# Mutations in a minibinder against phosphoheptose isomerase

The target is phosphoheptose isomerase from Bacillales.

Target sequence: MNVQEEGFLLTSFTAHYMNEMKKVLTQIDYSLAGEIVMKIAQTWQSGSKIFIFGNGGSASTASHFACDLSKMTIVEGLPRLKVIALTDNIPIMTAWANDVSYSDIFAQQLIPLVEKGDLVIGITGSGNSGNILKAFEAANAAGAITIALTGYKGGKVKALSQKCLVVPSDSMQVIEDVHSFLTHAFSLELRAMLLNYLPDQQLKLVGEMELTKIY

Starting binder sequence: GDDDDDDFDDAASAFFKFFYLLFSSIADGDDDELDDELDDELDDKDDKFKEFLGVDVDDLKDIVENKDKLTLDDVYAIYLQFVRQFFRALRERQ

Co-folded model of the target and the binder:
Amino acid sequence: MNVQEEGFLLTSFTAHYMNEMKKVLTQIDYSLAGEIVMKIAQTWQSGSKIFIFGNGGSASTASHFACDLSKMTIVEGLPRLKVIALTDNIPIMTAWANDVSYSDIFAQQLIPLVEKGDLVIGITGSGNSGNILKAFEAANAAGAITIALTGYKGGKVKALSQKCLVVPSDSMQVIEDVHSFLTHAFSLELRAMLLNYLPDQQLKLVGEMELTKIY
Amino acid sequence: GDDDDDDFDDAASAFFKFFYLLFSSIADGDDDELDDELDDELDDKDDKFKEFLGVDVDDLKDIVENKDKLTLDDVYAIYLQFVRQFFRALRERQ
């Protein structure tokens, strides 16, 4: 097969990849996704902290999500979310990895900071990475709320999580793209929720509400 | 209270599940299993919605009764009104 035919295959693979994404997106537990957003909102209102971490591409997703949660959700007159990505301090990660164990790179950052009621979000395609499992053990010992975004069948982290949203795919790239889709959607939904934080003068339900678009 | 916190979390999760089922029912248009699940959620959660969120299940039943007249944007707007109720309930518990 010559280079031009390989180019056509690459274009065809993009269409195939798009179709795989569509299939997986229809299989996501969006009720659980909403519960995760509500937990983030509860954590915000209590003034507690949010810790986010992951490996490889999921480290990038974790740092990006922390950025979005920290900035996209700013509402004038309201307190800000307290979000910390444990993937942003390369020196501390390499110090723990070099001096003790790669399994310790997230747990050891959590231990001095995490408190009861804080939210801990691990982003892990396999759900089996030792550094994620150790961090979840530390979070649970501190009484934090533990949420995992995973792939495949959830992995070992599922048993350590109060909520575990599983992207049902065996493609790491599809898993990571869906995680990014979810973290963007979470950030946008949380922003919308915070814009509606202050009580309106009158709660209107079906029968009393003009069904008008509210943004 | 730990028991009250768990019950509040259950009510809040059930409340979000109601809107997810409503949204899915409207998006799919005619899924009898979703419609049955939506009705069951309201029947199972009446006491929790009222006690912990101050939400009258009859108002939610009215939404379900009129769902064929709702767009997805309508459901989202209704959801945002209920977000105000969720935060009101959270503030009252502090």
């Amino acid at each position: 097969m010559n280079v031009q035919e390989e180019g056509f295959l690459l274009t065809s693979f993009t269409a195939h990849y798009m179709n795989e994404m569509k299939k997986v997106l229809t299989q996501i537990d969006y009720s659980l996704a909403g519960e995760i957003v509500m937990k983030i909102a509860q954590t915000w209102q209590s003034g507690s902290k949010i810790f986010i971490f992951g490996n490889g591409g999921s480290a990038s997703t974790a740092s990006h999500f922390a950025c979005d949660l920290s900035k996209m959700t700013i509402v004038e007159g309201l307190p800000r979310l307290k979000v910390i990505a444990l993937t942003d301090n390369i020196p501390i990660m390499t110090a723990w990895a070099n001096d003790v164990s790669y399994s310790d790179i997230f747990a050891q950052q959590l231990i001095p900071l995490v408190e009861k009621g804080d939210l801990v979000i691990g982003i892990t395609g396999s759900g089996n990475s030792g550094n994620i499992l150790k961090a979840f053990e530390a979070a649970n010992a501190a009484g934090a709320i533990t949420i995992a975004l995973t792939g495949y069948k959830g992995g070992k982290v599922k048993a350590l999580s109060q909520k575990c949203l599983v992207v049902p795919s065996d493609s790491m790239q599809v898993i990571e793209d869906v995680h990014s889709f979810l973290t963007h959607a979470f950030s946008l939904e949380l922003r919308a929720m915070l814009l509606n934080y202050l009580p309106d003068q009158q709660l209107k339900l079906v029968g009393e509400m003009e069904l008008t678009k509210i943004y | 209270g730990d028991d009250d916190d768990d019950d509040f979390d259950d009510a809040a999760s059930a409340f979000f599940k109601f809107f997810y089922l409503l949204f899915s029912s409207i998006a799919d248009g005619d899924d009898d299993e979703l419609d049955d699940e939506l009705d069951d959620e309201l029947d199972d959660k009446d006491d929790k919605f009222k006690e912990f969120l101050g939400v009258d299940v009859d108002d939610l039943k009215d939404i379900v009764e009129n769902k064929d007249k709702l767009t997805l944007d309508d459901v989202y707007a209704i959801y945002l009104q209920f977000v105000r109720q969720f935060f009101r309930a959270l503030r009252e518990r502090q």

All structures and binding changes here are computed predictions, not experimental observations.

1. Is the binder mutation R84S a gain, a loss or neutral for predicted binding? Neutral. On helix 5, R84 hydrogen-bonds to target N196 and lies against it, whereas serine touches target P199 instead. The N196 bond seems dispensable here, and the starting design remains the incumbent, the best so far.

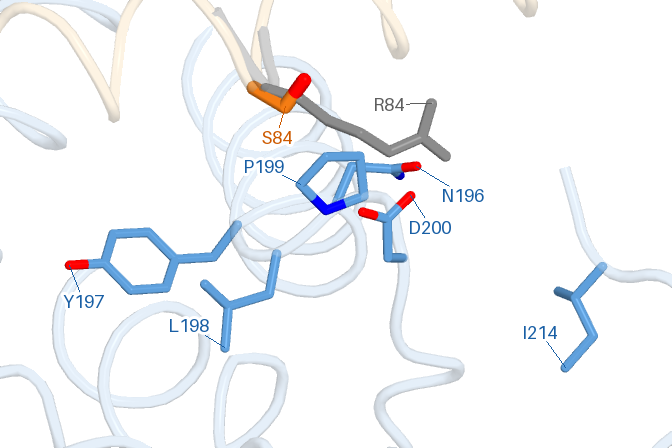
R84S, with the old side chain gray, the new one orange and target residues, including N196 and P199, blue. Only one of the repeated predictions is pictured each time, with dashes for its possible hydrogen bonds; a bond that most other predictions lack is treated as absent in the text.

2. Does Y20F+F82L+R91L leave the target bound more firmly in the model than the incumbent does? No, far less firmly. Binder Y20 contacts target Y30 and S31, R91 hydrogen-bonds to the backbone of target Y197, and F82 has no steady partner. The candidate cannot be placed reliably on the target, and no single mutation can be blamed.

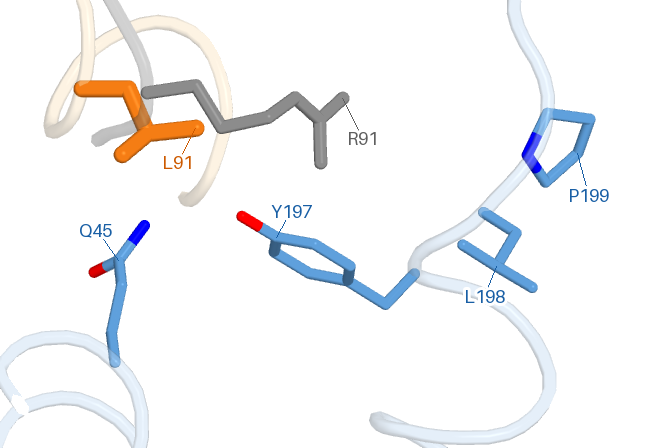
R91L beside target Q45, Y197, L198 and P199.

3. Is F16H+F86I+F87L a predicted upgrade over the incumbent? Yes, and all three mutations carry forward. On helix 1, H16 keeps phenylalanine's contact with target M38, adds S31, G34 and E35, and hydrogen-bonds to the G34 backbone. On helix 5, I86 retains target M38 and L87 retains target A41 and Y197, while both leave M193 as the binder shifts. A polar ring may suit position 16, but the credit belongs to the set.

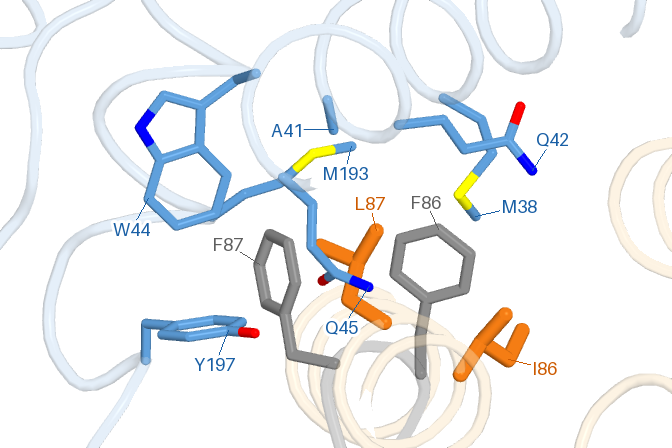
F86I+F87L among target M38, A41, W44, M193 and Y197.

4. Would you label H16S+Y20N+Q85A a gain, a loss or neutral for modelled binding? A large loss. Binder H16 and Y20 cover target residues from Y30 to M38, while Q85 only grazes target Q202. No dependable pose emerges for the candidate. Removing two rings plausibly strips away packing, though their effects are not separated.

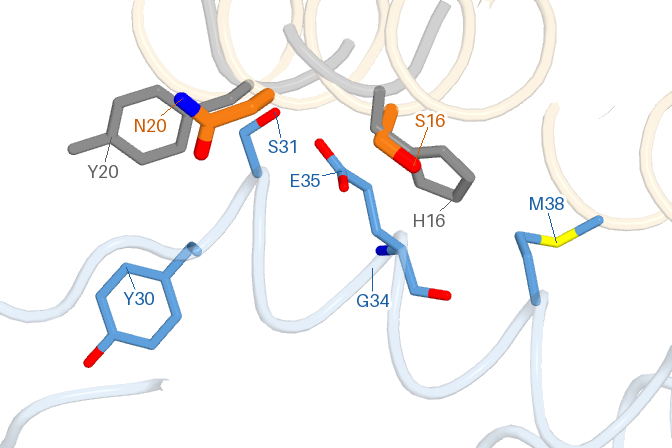
H16S+Y20N facing target Y30, S31, G34, E35 and M38.

5. Is S13E expected to hold the target more firmly than the incumbent? No, about as firmly, so it is not kept. Serine on helix 1 hydrogen-bonds to target E35, whereas glutamate rests against it, bringing two negative charges together. The added packing may offset the repulsion and the lost bond.

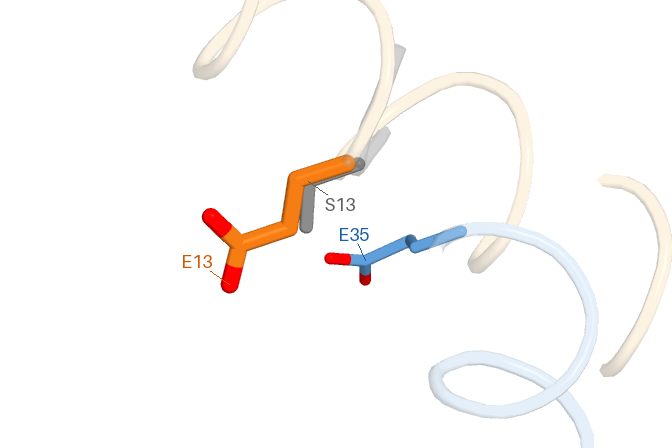
S13E next to target E35.

6. Is L80M an upgrade for computed binding? No, it is a sideways move, and leucine stays. L80 on helix 5 sits against target A192, and the longer methionine also reaches target M193. Either hydrophobic side chain appears adequate here.

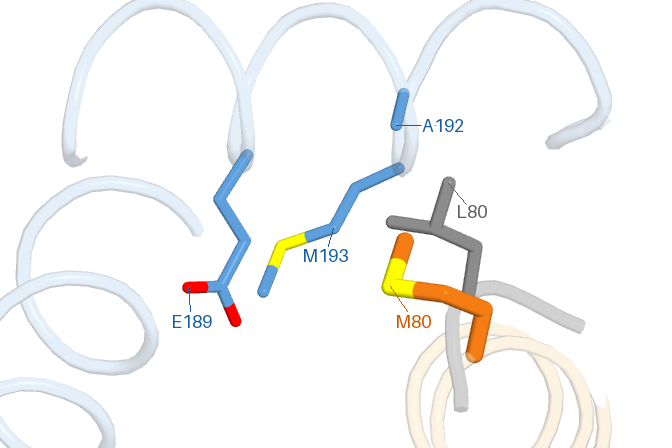
L80M with target E189, A192 and M193.

7. Does Y20R count as a predicted gain, a loss or neutral? A loss. Tyrosine on helix 1 lies against target Y30 and S31, but arginine keeps only S31, and the binder moves. A flexible, charged chain is probably a poor substitute for a ring beside the aromatic Y30.

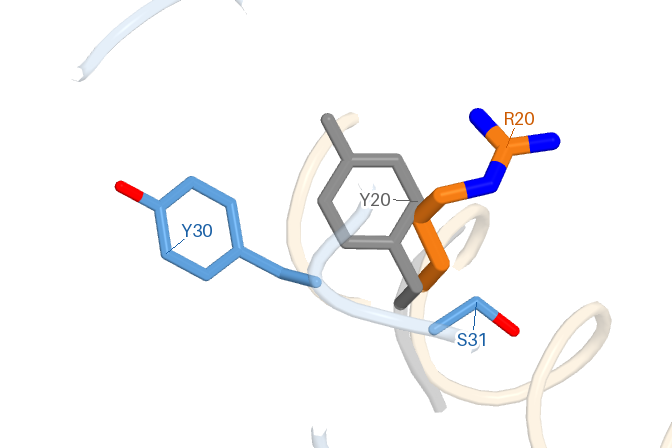
Y20R beside target Y30 and S31.

8. Does the model have F82W+L87M+R88Q gripping more firmly than the incumbent? No, less firmly. Binder position 82 still lacks a steady partner, and M87 trades packing against target Y197 for Q42 and Q45. Binder R88 hydrogen-bonds to the Y197 backbone and lies against Y197 and P199, which glutamine merely brushes. A looser hold around Y197 may explain the result, but no mutation is isolated.

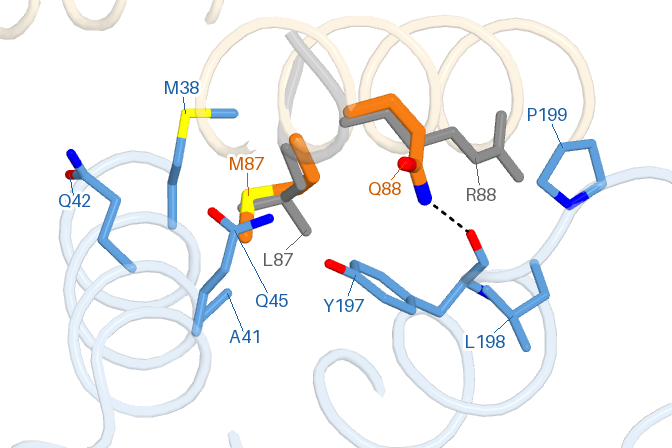
L87M+R88Q among target A41, Q42, Q45, Y197 and P199.

9. Is D74G an upgrade in predicted affinity? No, it is a sideways move and is dropped. Aspartate on helix 5 forms a salt bridge with target K213, while glycine makes no lasting contact. That charge pair apparently contributes little overall.

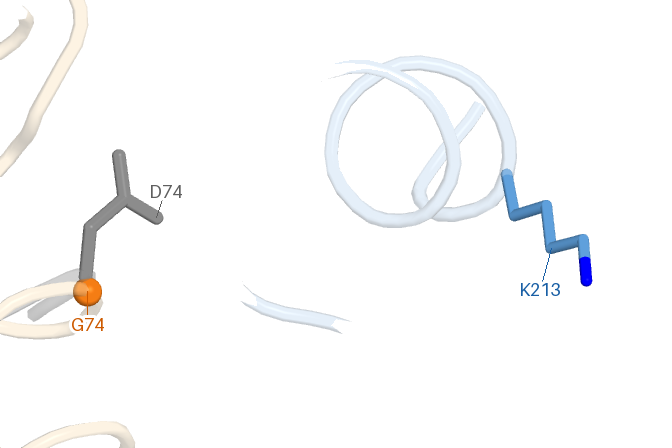
D74G near target K213.

10. Which describes F8E in modelled binding: gain, loss or neutral? Neutral, so phenylalanine stays. F8 on helix 1 leans on target Q42, which glutamate scarcely reaches. The binder shifts, losing hydrogen bonds from H16 and R84 but gaining contacts through Y79 and L80, and these changes may balance.

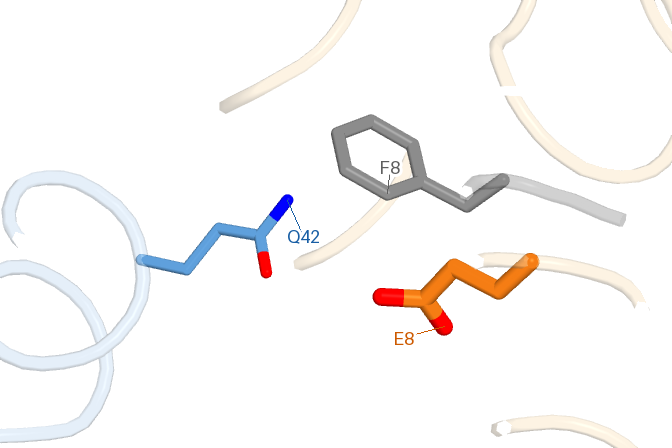
F8E beside target Q42.

11. Is the target predicted to be bound more firmly with A12D? Yes, more firmly, and this candidate becomes the incumbent. Alanine on helix 1 has no steady contact, and aspartate sits near the like-charged target E35, so local contacts do not explain the gain. The accompanying shift might: binder Y79 meets target M193 and binder R91 hydrogen-bonds to target Y197, although binder R84 loses contacts.

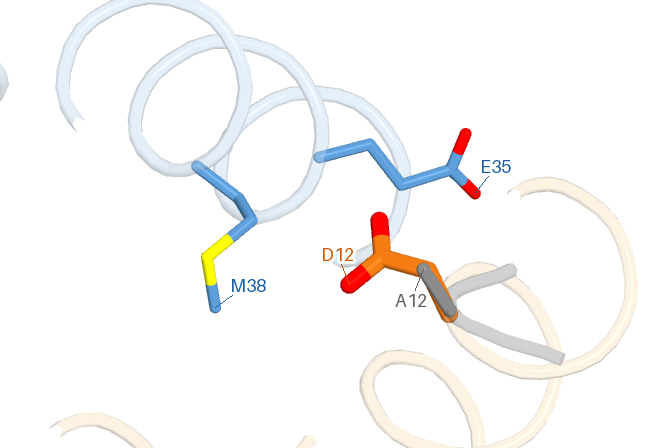
A12D with target E35 and M38.

12. Is D9I a computed upgrade over the incumbent? No, it is a downgrade. Aspartate on helix 1 makes a salt bridge with target K39, and isoleucine finds no stable contact to replace it. This charge pair seems to matter more than the one removed by D74G.

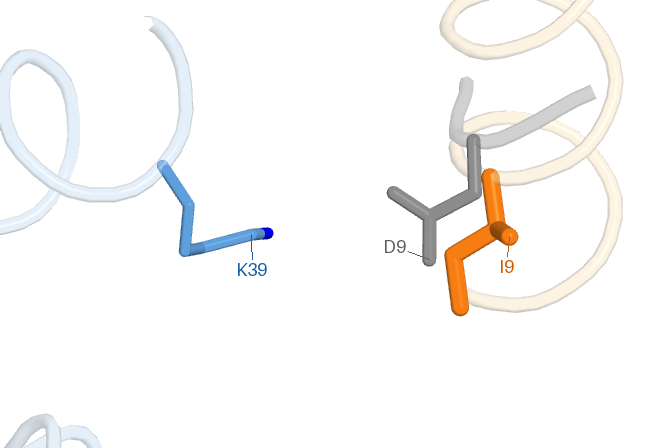
D9I near target K39.

13. Should H16K be labelled a gain, a loss or neutral for expected binding? A large loss. Lysine touches target S31, G34 and E35, but lacks histidine's hydrogen bond to the G34 backbone and its packing against M38. The pose changes, and binder K17 and Y20 lose contacts with target S31. This site appears to favor a compact, hydrogen-bonding ring over a long cation.

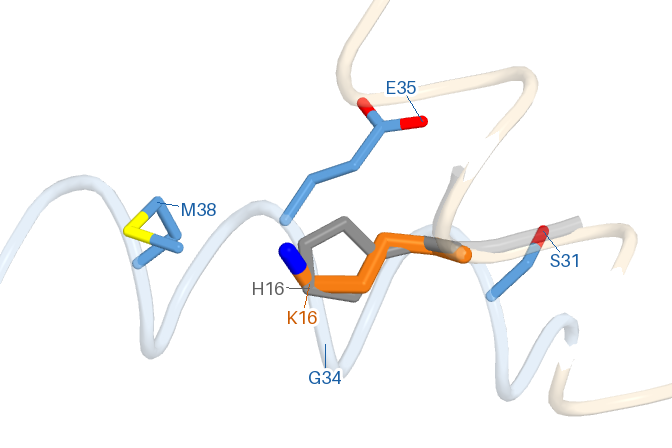
H16K facing target S31, G34, E35 and M38.

14. Does S13K give a firmer predicted hold than the incumbent? Yes, a firmer one, and it carries forward. Lysine replaces serine's hydrogen bond to target E35 with packing, and binder D12 now meets target M38. Since glutamate also lay against E35 without benefit, positive charge may help near these acidic residues, although no salt bridge appears in this candidate.

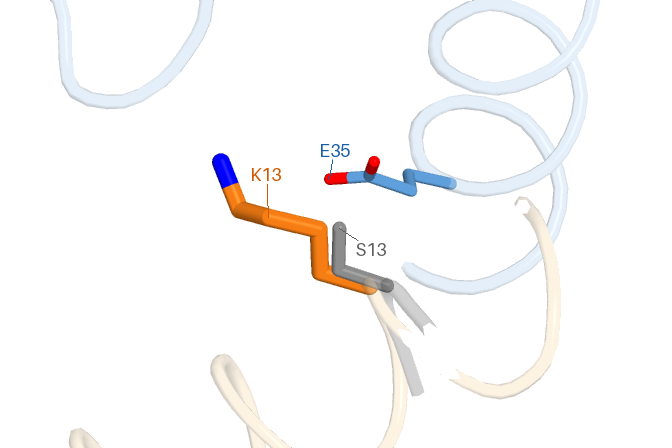
S13K next to target E35.

15. Is H16T+D74M+L80V an upgrade for modelled binding? No, it is a steep downgrade, with no trustworthy pose. In the incumbent, H16 engages target G34, E35 and M38, L80 meets target A192 and M193, and D74 just grazes target L211. Losing histidine is a reasonable suspect given H16K, but the other mutations may contribute.

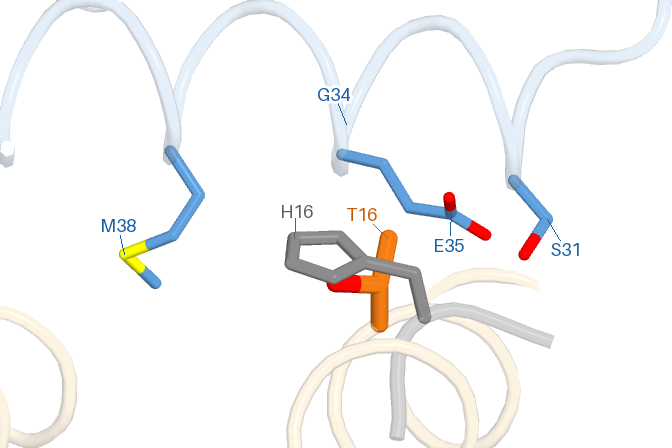
H16T with target S31, G34, E35 and M38.

16. Is R84Q predicted to be a gain, a loss or neutral? A loss. Glutamine stays against target N196 and Y197 but leaves P199, and its hydrogen bond goes to the backbone of L198 instead of Y197. Binder R88 also loses target Y197, and binder L80 loses target M193. R84S was neutral when arginine had different contacts, so its value probably depends on the surrounding design.

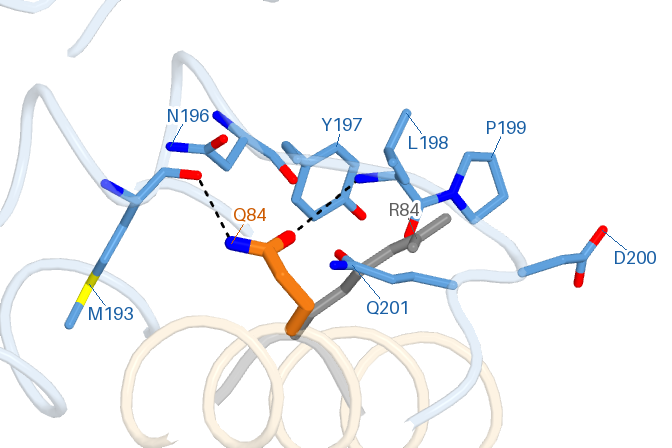
R84Q among target M193, N196, Y197, L198 and P199.

17. Does A77K leave the target more firmly bound in the model? No, about as firmly, so alanine stays. A77 on helix 5 only skims target T212, and lysine finds no consistent partner as the pose shifts. The position looks peripheral.

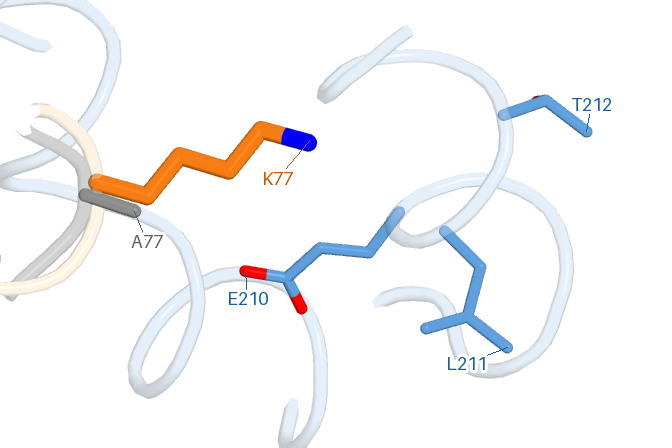
A77K near target E210, L211 and T212.

18. Is Y76W an expected upgrade over the incumbent? No, it is a sideways move and is not kept. Tyrosine on helix 5 hardly reaches target E189 and A192, while the larger tryptophan settles against both. Binder K13 gains a salt bridge with target E35 but also nears the like-charged target K163. Extra contact need not improve predicted binding.

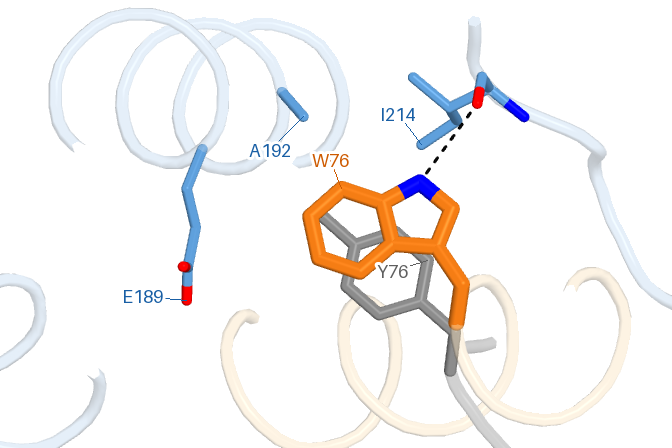
Y76W beside target E189, A192 and I214.

The best design overall carries A12D+S13K+F16H+F86I+F87L and is predicted to bind far better than the starting design.

Final binder sequence: GDDDDDDFDDADKAFHKFFYLLFSSIADGDDDELDDELDDELDDKDDKFKEFLGVDVDDLKDIVENKDKLTLDDVYAIYLQFVRQILRALRERQ

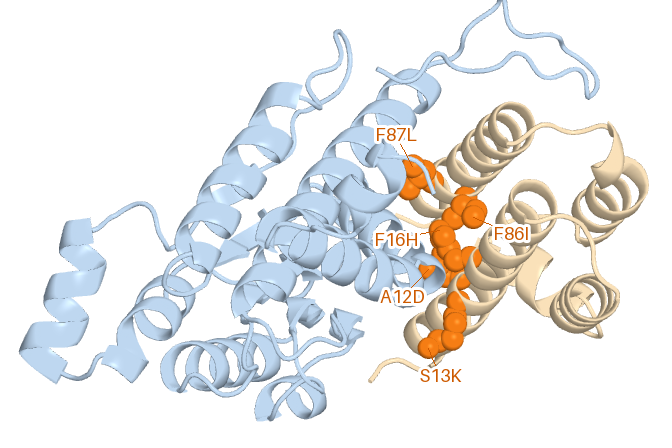
The final complex, with the target pale blue, the binder pale orange and side chains that differ from the start as orange spheres.

On binder helix 1, the predictions favor an acidic D9 paired with target K39, a histidine at 16 that hydrogen-bonds to the backbone of target G34 and touches M38, and an aromatic Y20 against target Y30. They also favor lysine at 13 beside target E35 and, for less evident reasons, aspartate at 12.

On helix 5, the favored design sets hydrophobic L80, V83, I86 and L87 against target M38, A41, A192, M193 and Y197, though I86 and L87 were introduced only alongside H16. Binder R84 and R88 supply long side chains that lie against target Y197 and P199 and hydrogen-bond to the Y197 backbone.

The predictions argue against removing the charge at binder position 9, replacing the rings at 16 or 20 with flexible cations, or shortening R84 to glutamine in this arrangement. The single mutations tried at binder positions 8, 74, 76, 77 and 80 make little computed difference.